# Mutations in a minibinder designed against fumarate hydratase

The target was fumarate hydratase from Sphingobacteriales, possibly a single domain of it: MAKHAYLFILVLSVLAFSSCKFNPNLQGKGTERLQGVWEEDSVDYQDQKLQYSKHRFRFTCDSVYVTIQTFAKVNMYPDSCFNNGTWTEYAKGTYLTKQDTLILTATFTKSNFKQKISGCYRIGQYLPAFVIRKNTADSLYLESIQQHLQLKLTLKERTVCVQKPLN

The starting binder had 71 residues: GKEEKELRKFLKRQEELMKQNIDFFLEAMANQIKNKFPGISLKTISKFLKALRKLLMKQVKKFIKKQEKKQ

Backbone model:
Amino acid sequence: MAKHAYLFILVLSVLAFSSCKFNPNLQGKGTERLQGVWEEDSVDYQDQKLQYSKHRFRFTCDSVYVTIQTFAKVNMYPDSCFNNGTWTEYAKGTYLTKQDTLILTATFTKSNFKQKISGCYRIGQYLPAFVIRKNTADSLYLESIQQHLQLKLTLKERTVCVQKPLN
Amino acid sequence: GKEEKELRKFLKRQEELMKQNIDFFLEAMANQIKNKFPGISLKTISKFLKALRKLLMKQVKKFIKKQEKKQ
Repeated sequence: MAKHAYLFILVLSVLAFSSCKFNPNLQGKGTERLQGVWEEDSVDYQDQKLQYSKHRFRFTCDSVYVTIQTFAKVNMYPDSCFNNGTWTEYAKGTYLTKQDTLILTATFTKSNFKQKISGCYRIGQYLPAFVIRKNTADSLYLESIQQHLQLKLTLKERTVCVQKPLN
Repeated sequence: GKEEKELRKFLKRQEELMKQNIDFFLEAMANQIKNKFPGISLKTISKFLKALRKLLMKQVKKFIKKQEKKQ
């Protein structure tokens, strides 16, 4: 009885101390080959679509900042939200890569990347998953797993990860 | 208490996801309507989709509000 209780307490103590030692105080480095600003220049068949979106991804360390510009020929929103058929959405969060898969864990934000709780367009979680089909020095091809669409992005700016304190 | 707060967070997330799914669905529907009826005016498609979106968004709000009251 006493030996088993003593051993159980000892194991719990080791687990607690181990958890404390593995809490780093810096932002993660992310994926080196993705560091930079990548932008869609065009979208396949865009002239034939009634609505399409162009993406911009900024990867900095393990953080991602997303800009999504939408172009629409039809208005399905209130008139005050349609903005002549062009509007922009923003999101921020973190990302990770597992082999050839890129997964974002982000939230839609205001244009200053602060919390958005209301508005004309998307709010809440932004959780896309992509297969990385190409990642060269100046090209990034992502295939959306959920939508089966290919995003063909071009490098616009290279970034260097300067890890920030996590607080 | 704690369970009530967690339920409200869950319902808020579900509402946000339902609205996102509605917008994705309507985008796909717009293209399908144009493909099946190529002579249809963009004004007609827009009027139909706007009305449908408004209805679907209202139904989502009603559903979420009903779930909150059941708590």

The site consisted mostly of target loops. The binder's first helix ran from target Arg122–Gln125 to Leu50 and Gln51, while its second lay against Val74–Asp79. All structures and binding changes were predicted by computation, and none was confirmed by measurement. Each trial was built on and compared with the baseline, the best design up to that point. Mutations always refer to the binder.

## Trial 1: Asp16, Glu50 and Ser53

With aspartate in place of Glu16, glutamate in place of Lys50 and serine in place of Arg53, predicted binding fell sharply. The variant could not be placed reliably on the target. Lys50 had formed a salt bridge with target Asp79, which glutamate would probably repel, and serine may have been too short to replace Arg53 against target Met76 and Tyr77.

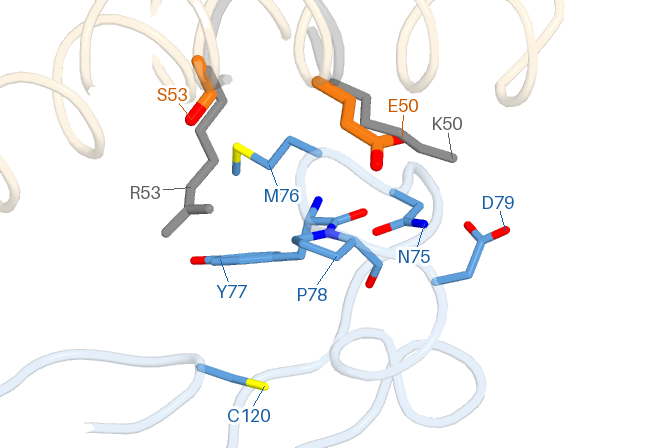
Glu50 and Ser53 overlaid on the earlier pose near target Met76, Tyr77 and Asp79, with old side chains gray, new ones orange and target residues blue. These views use one predicted model apiece and draw its polar contacts as dashes; the text counts only contacts that most of the models share.

## Trial 2: Gly46

Following substitution of glycine for Ser46, the target was predicted to be bound better, and this variant became the baseline. Serine had rested against target Val74 and hydrogen-bonded to the Asn75 backbone, whereas glycine only grazed both. These losses did not explain the gain, although removing the side chain may have eased crowding against the loop.

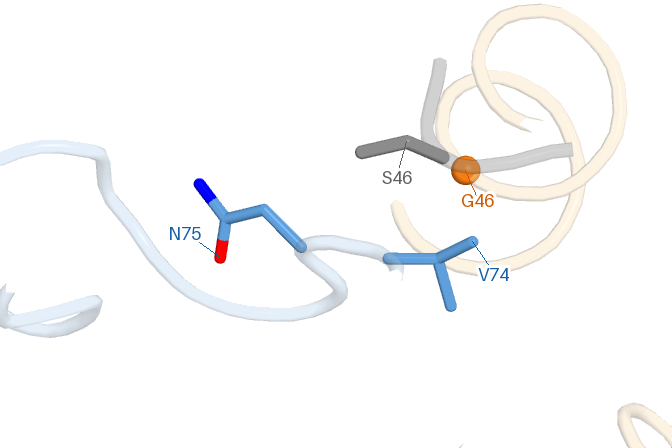
Gly46 beside target Val74 and Asn75.

## Trial 3: Met26, Leu45 and Trp53

Methionine in place of Leu26, leucine in place of Ile45 and tryptophan in place of Arg53 greatly worsened predicted binding. No dependable complex emerged. The original residues had contacted target Leu50, Val74, Met76 and Tyr77, so shape may have mattered here as well as hydrophobicity.

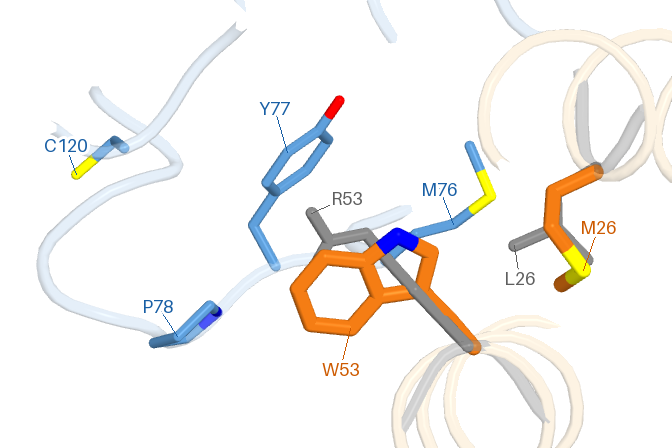
Trp53 and Met26 overlaid on the earlier pose near target Met76 and Tyr77.

## Trial 4: Met23 and His50

For the variant with methionine in place of Asp23 and histidine in place of Lys50, predicted binding strength shrank greatly. Met23 made fuller contact with target Tyr77, and His50 hydrogen-bonded to the backbone of target Met76 and Tyr77. However, the salt bridge to target Asp79 disappeared, suggesting that the new contacts could not replace the charge pair.

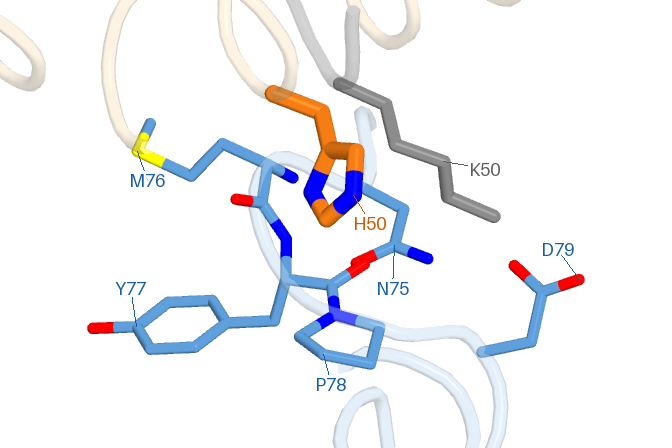
His50 beside target Met76, Tyr77, Pro78 and Asp79.

## Trial 5: Ala13 and Ile16

With alanine in place of Arg13 and isoleucine in place of Glu16, predicted binding went far down. Position 13 lost its marginal contact with target Gln125, and position 16 kept target Gly124 but lost Ile123. The first helix may therefore have held this loop less well.

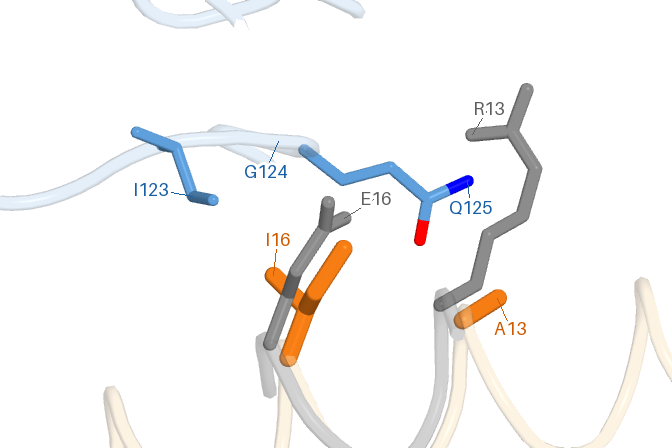
Ile16 and Ala13 near target Ile123, Gly124 and Gln125.

## Trial 6: Ser27, Leu30 and Gln31

With serine in place of Glu27, leucine in place of Ala30 and glutamine in place of Asn31, the target was predicted to be bound far less well. Leu30 reached beyond target Leu50 to Val74 and Met76, but Ser27 lost the hydrogen bond to target Gln51. Gln31 kept the bond to the Leu50 backbone while losing target Lys49, and binder Ile45 lost Leu50. The added bulk may have displaced its neighbors.

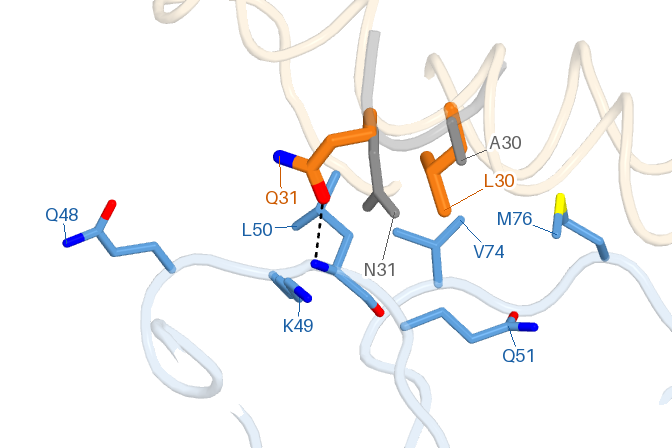
Gln31 and Leu30 near target Lys49, Leu50, Val74 and Met76.

## Trial 7: Asn20 and Thr23

Asparagine in place of Gln20 and threonine in place of Asp23 left predicted binding about level, and neither was retained. The shorter amide preserved contact with target Arg122 and hydrogen bonds to the Ile123 and Gln125 backbone, while position 23 still only brushed target Tyr77. New contacts from binder Leu17 and Lys50 may have offset the loss of Glu27's bond to target Gln51.

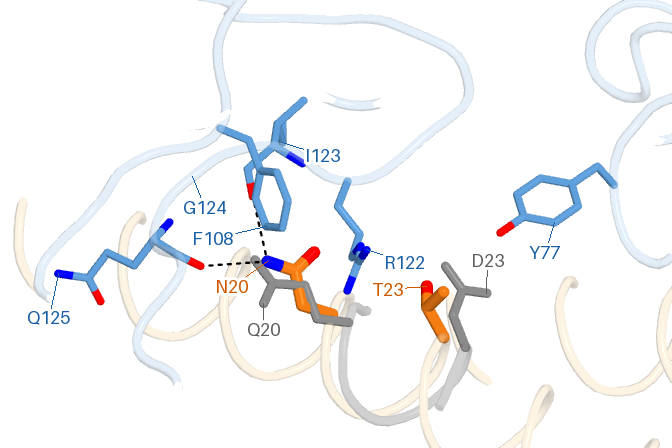
Asn20 and Thr23 near target Tyr77, Arg122, Ile123 and Gln125.

## Trial 8: Gly16 and Pro42

For the variant with glycine in place of Glu16 and proline in place of Leu42, predicted binding weakened drastically. Its position on the target was uncertain. Glu16 had met target Ile123 and Gly124, and Leu42 had met target Leu50 and Val74. Both replacements tend to destabilize helices, which may have contributed.

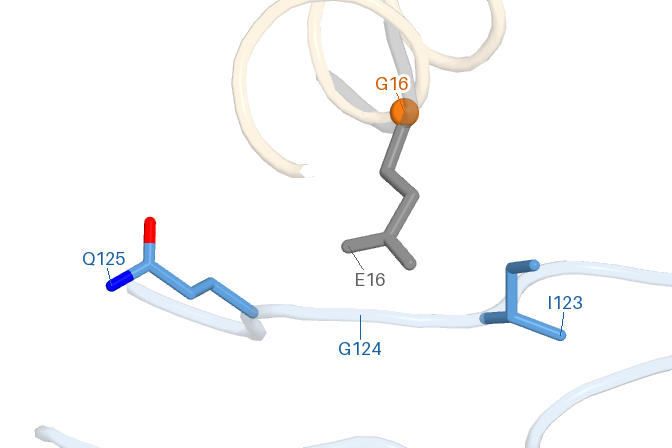
Gly16 overlaid on the earlier pose near target Ile123, Gly124 and Gln125.

## Trial 9: Ala29

With alanine in place of Met29, predicted binding went down. Neither residue touched the target consistently, yet binder Asn31 lost target Lys49 and binder Ile45 lost target Leu50. Methionine may have supported the interface indirectly by holding the helices in position.

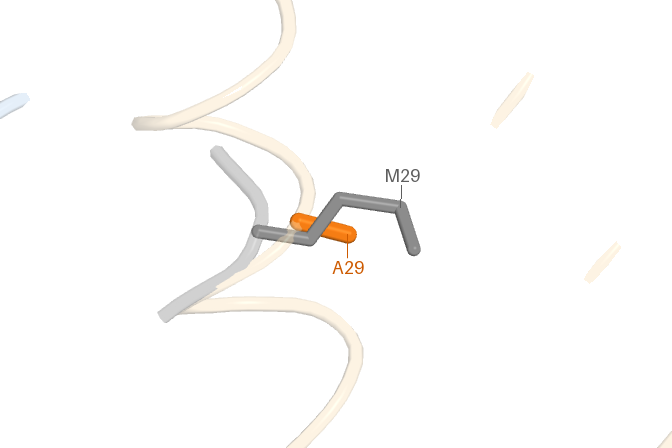
Ala29, with no target residue near enough to be drawn.

## Trial 10: Lys4, Asn16 and Asn20

With lysine in place of Glu4 and asparagine in place of both Glu16 and Gln20, the target was predicted to be bound better. All were carried forward. Position 4 remained outside the interface, and Asn16 kept target Ile123 but lost Gly124. Asn20 kept target Arg122 and its bond to the Ile123 backbone, but not that to Gln125. The contacts did not explain the gain, though the shift toward positive charge may have helped.

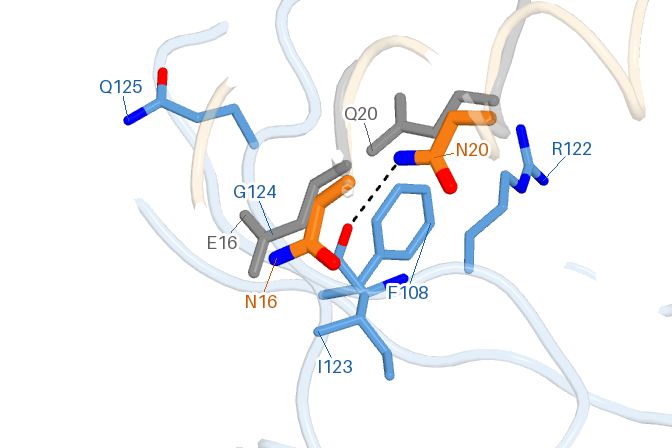
Asn20 and Asn16 near target Arg122, Ile123 and Gln125.

## Trial 11: Phe42 and Met53

Phenylalanine in place of Leu42 and methionine in place of Arg53 severely worsened predicted binding. No reliable arrangement was found. The ring may have crowded target Leu50 and Val74, or methionine may have been a poor substitute for arginine beside target Met76 and Tyr77.

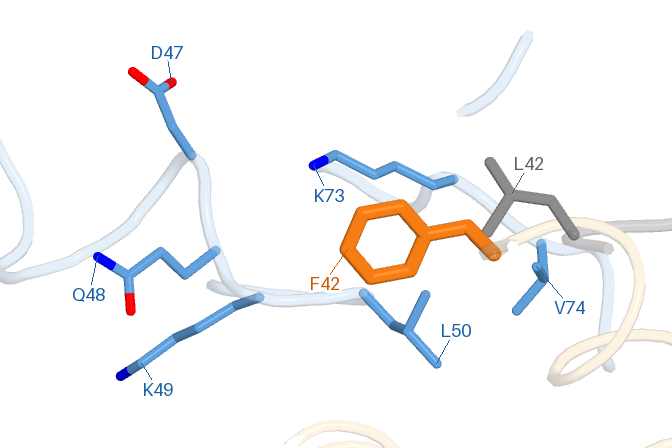
Phe42 near target Leu50, Lys73 and Val74.

## Trial 12: Gln26, Gln30 and Met42

For the variant with glutamine in place of both Leu26 and Ala30 and methionine in place of Leu42, predicted binding strength dropped steeply. The complex was again poorly defined. The original residues had formed a nonpolar surface against target Met76, Leu50 and Val74, where burying polar amides would probably be costly.

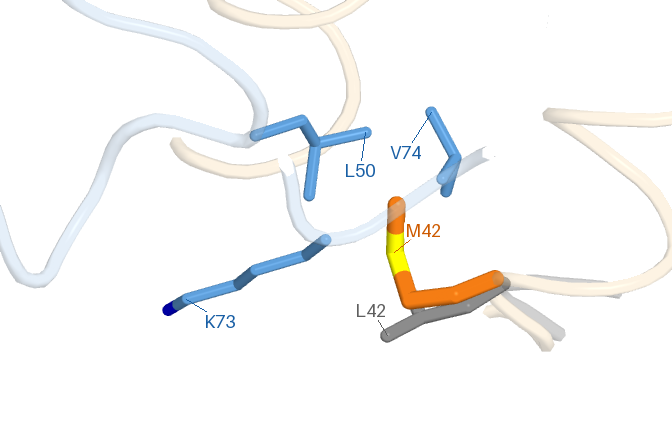
Met42 overlaid on the earlier pose near target Leu50, Lys73 and Val74.

## Trial 13: Met16, Tyr20 and Tyr26

With methionine in place of Asn16 and tyrosine in place of both Asn20 and Leu26, predicted binding declined heavily. No trustworthy placement was obtained. Tyrosine may have been too large to reproduce Asn20's bond to the target Ile123 backbone or Leu26's fit against target Met76.

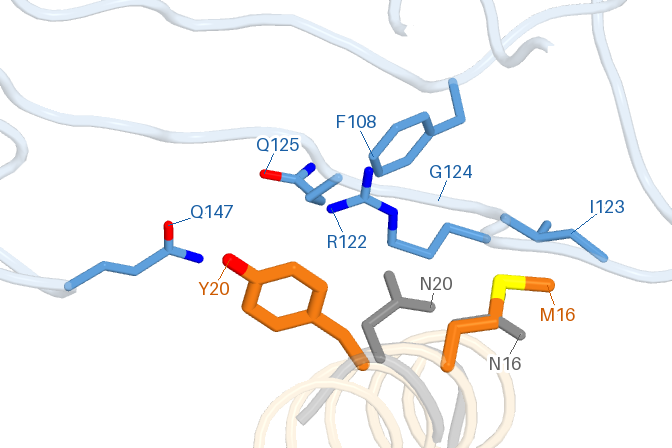
Tyr20 and Met16 overlaid on the earlier pose near target Arg122, Ile123 and Gln125.

## Trial 14: His34 and Ile42

Following substitution of histidine for Lys34 and isoleucine for Leu42, the target was predicted to be bound better. Both entered the baseline. His34 kept contact with target Leu50 and, being largely uncharged, probably relieved repulsion from target Lys73. Ile42 added Lys73 to its contacts with target Leu50 and Val74, although binder Ala30 lost Leu50 and binder Arg53 lost target Met76. Neither mutation was tested alone.

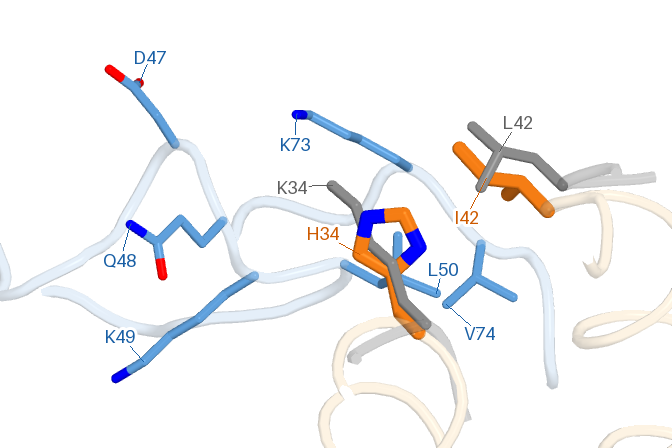
Ile42 and His34 near target Leu50, Lys73 and Val74.

## Trial 15: Ala42

With alanine in place of Ile42, predicted binding held about steady, and the baseline stood. Alanine retained target Leu50 but lost Lys73 and Val74, suggesting that those contacts contributed little in this design.

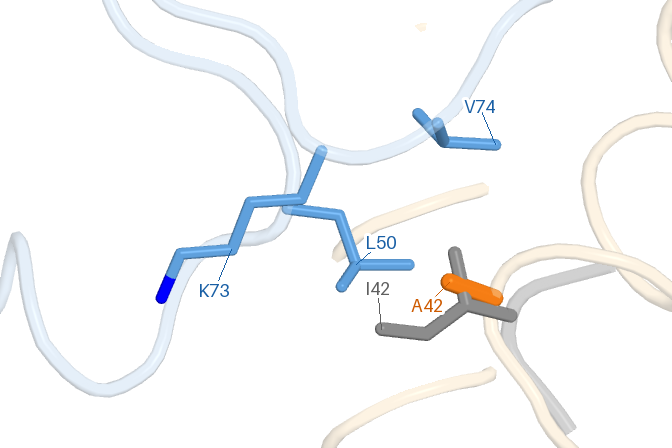
Ala42 near target Leu50, Lys73 and Val74.

## Trial 16: Asp24, Ala42 and His57

For the variant with aspartate in place of Phe24, alanine in place of Ile42 and histidine in place of Met57, predicted binding strength persisted, and none was kept. Position 24 traded contact with target Gln147 for a salt bridge to target Arg122, perhaps an even exchange. Ala42 again met only target Leu50, position 57 stayed off the interface, and binder Lys50 gained target Tyr77.

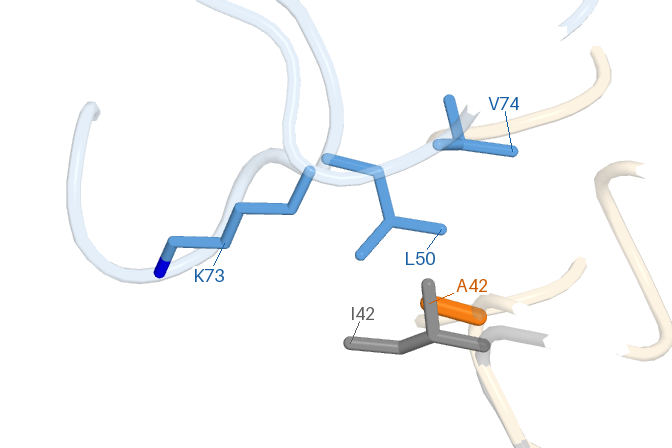
Ala42 of the combined variant beside target Leu50, Lys73 and Val74.

## Trial 17: Phe49

With phenylalanine in place of Leu49, predicted binding stayed roughly the same, and leucine was retained. Both side chains lay against target Met76. Binder Ala30 gained Met76 as Leu26 lost it, while Ile42 lost target Lys73 and Lys50 lost target Asn75. The ring apparently redistributed contacts without net benefit.

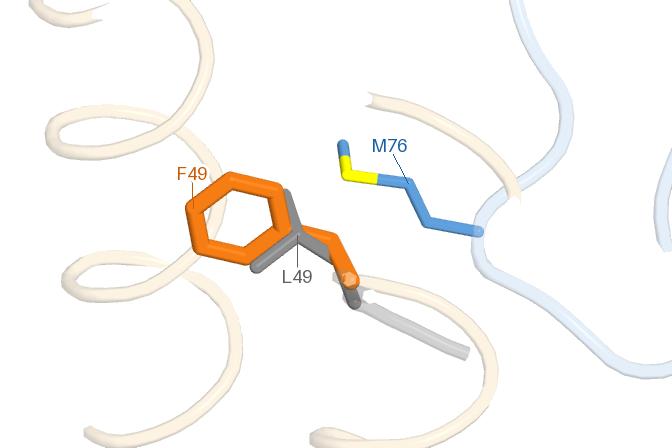
Phe49 beside target Met76.

## Trial 18: Asp20 and Phe31

With aspartate in place of Asn20 and phenylalanine in place of Asn31, the target was predicted to be bound far worse. Asp20 kept its contacts and added a bond to the target Gly124 backbone. Phe31 lost target Lys49 and could not reproduce asparagine's bonds to the backbone of target Leu50 and Gln51. Binder Ile45, Leu49 and Lys50 also lost contacts, so losing this polar anchor was the likelier cause.

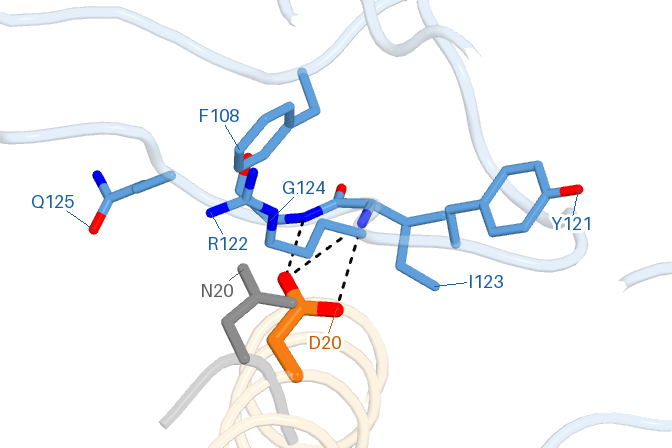
Asp20 near target Arg122, Ile123 and Gly124.

## The final design

The best design came from trial 14 and carried Lys4, Asn16, Asn20, His34, Ile42 and Gly46. Its interface was modelled with confidence, and it was predicted to bind far better than the starting binder.

Its sequence was: GKEKKELRKFLKRQENLMKNNIDFFLEAMANQIHNKFPGISIKTIGKFLKALRKLLMKQVKKFIKKQEKKQ

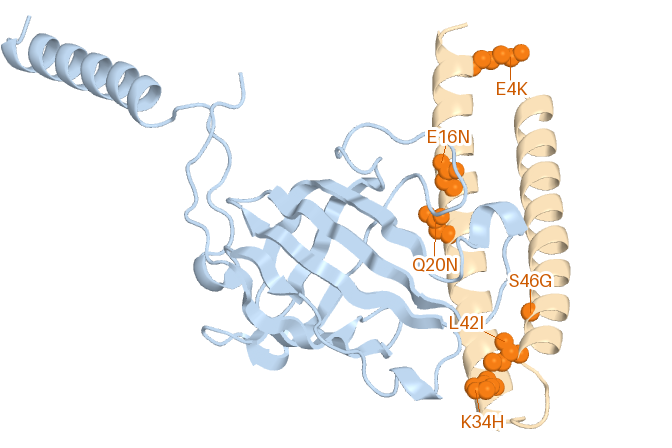
The final complex, with the target pale blue, the binder pale orange and side chains differing from the start as orange spheres.

## What the predictions favored

The predictions favored a nonpolar center against target Leu50 and Met76, supplied by binder Leu26, Ile45 and either leucine or phenylalanine at 49, with Met29 apparently supporting it. They favored glycine at 46, isoleucine or alanine at 42, and histidine at 34 near target Lys73.

Around this center, they favored short amides at 16 and 20 beside target Ile123, Glu27 and Asn31 for hydrogen bonds to target Gln51 and the Leu50–Gln51 backbone, Lys50 opposite target Asp79, and Arg53 against target Tyr77.

They argued against removing the positive charge at 50 or 53, replacing Leu26 or Asn31, enlarging Ala30, shortening Met29 and placing proline or an aromatic ring at 42. Apart from Met29, these cautions rested on combined mutations, so individual responsibility remained uncertain.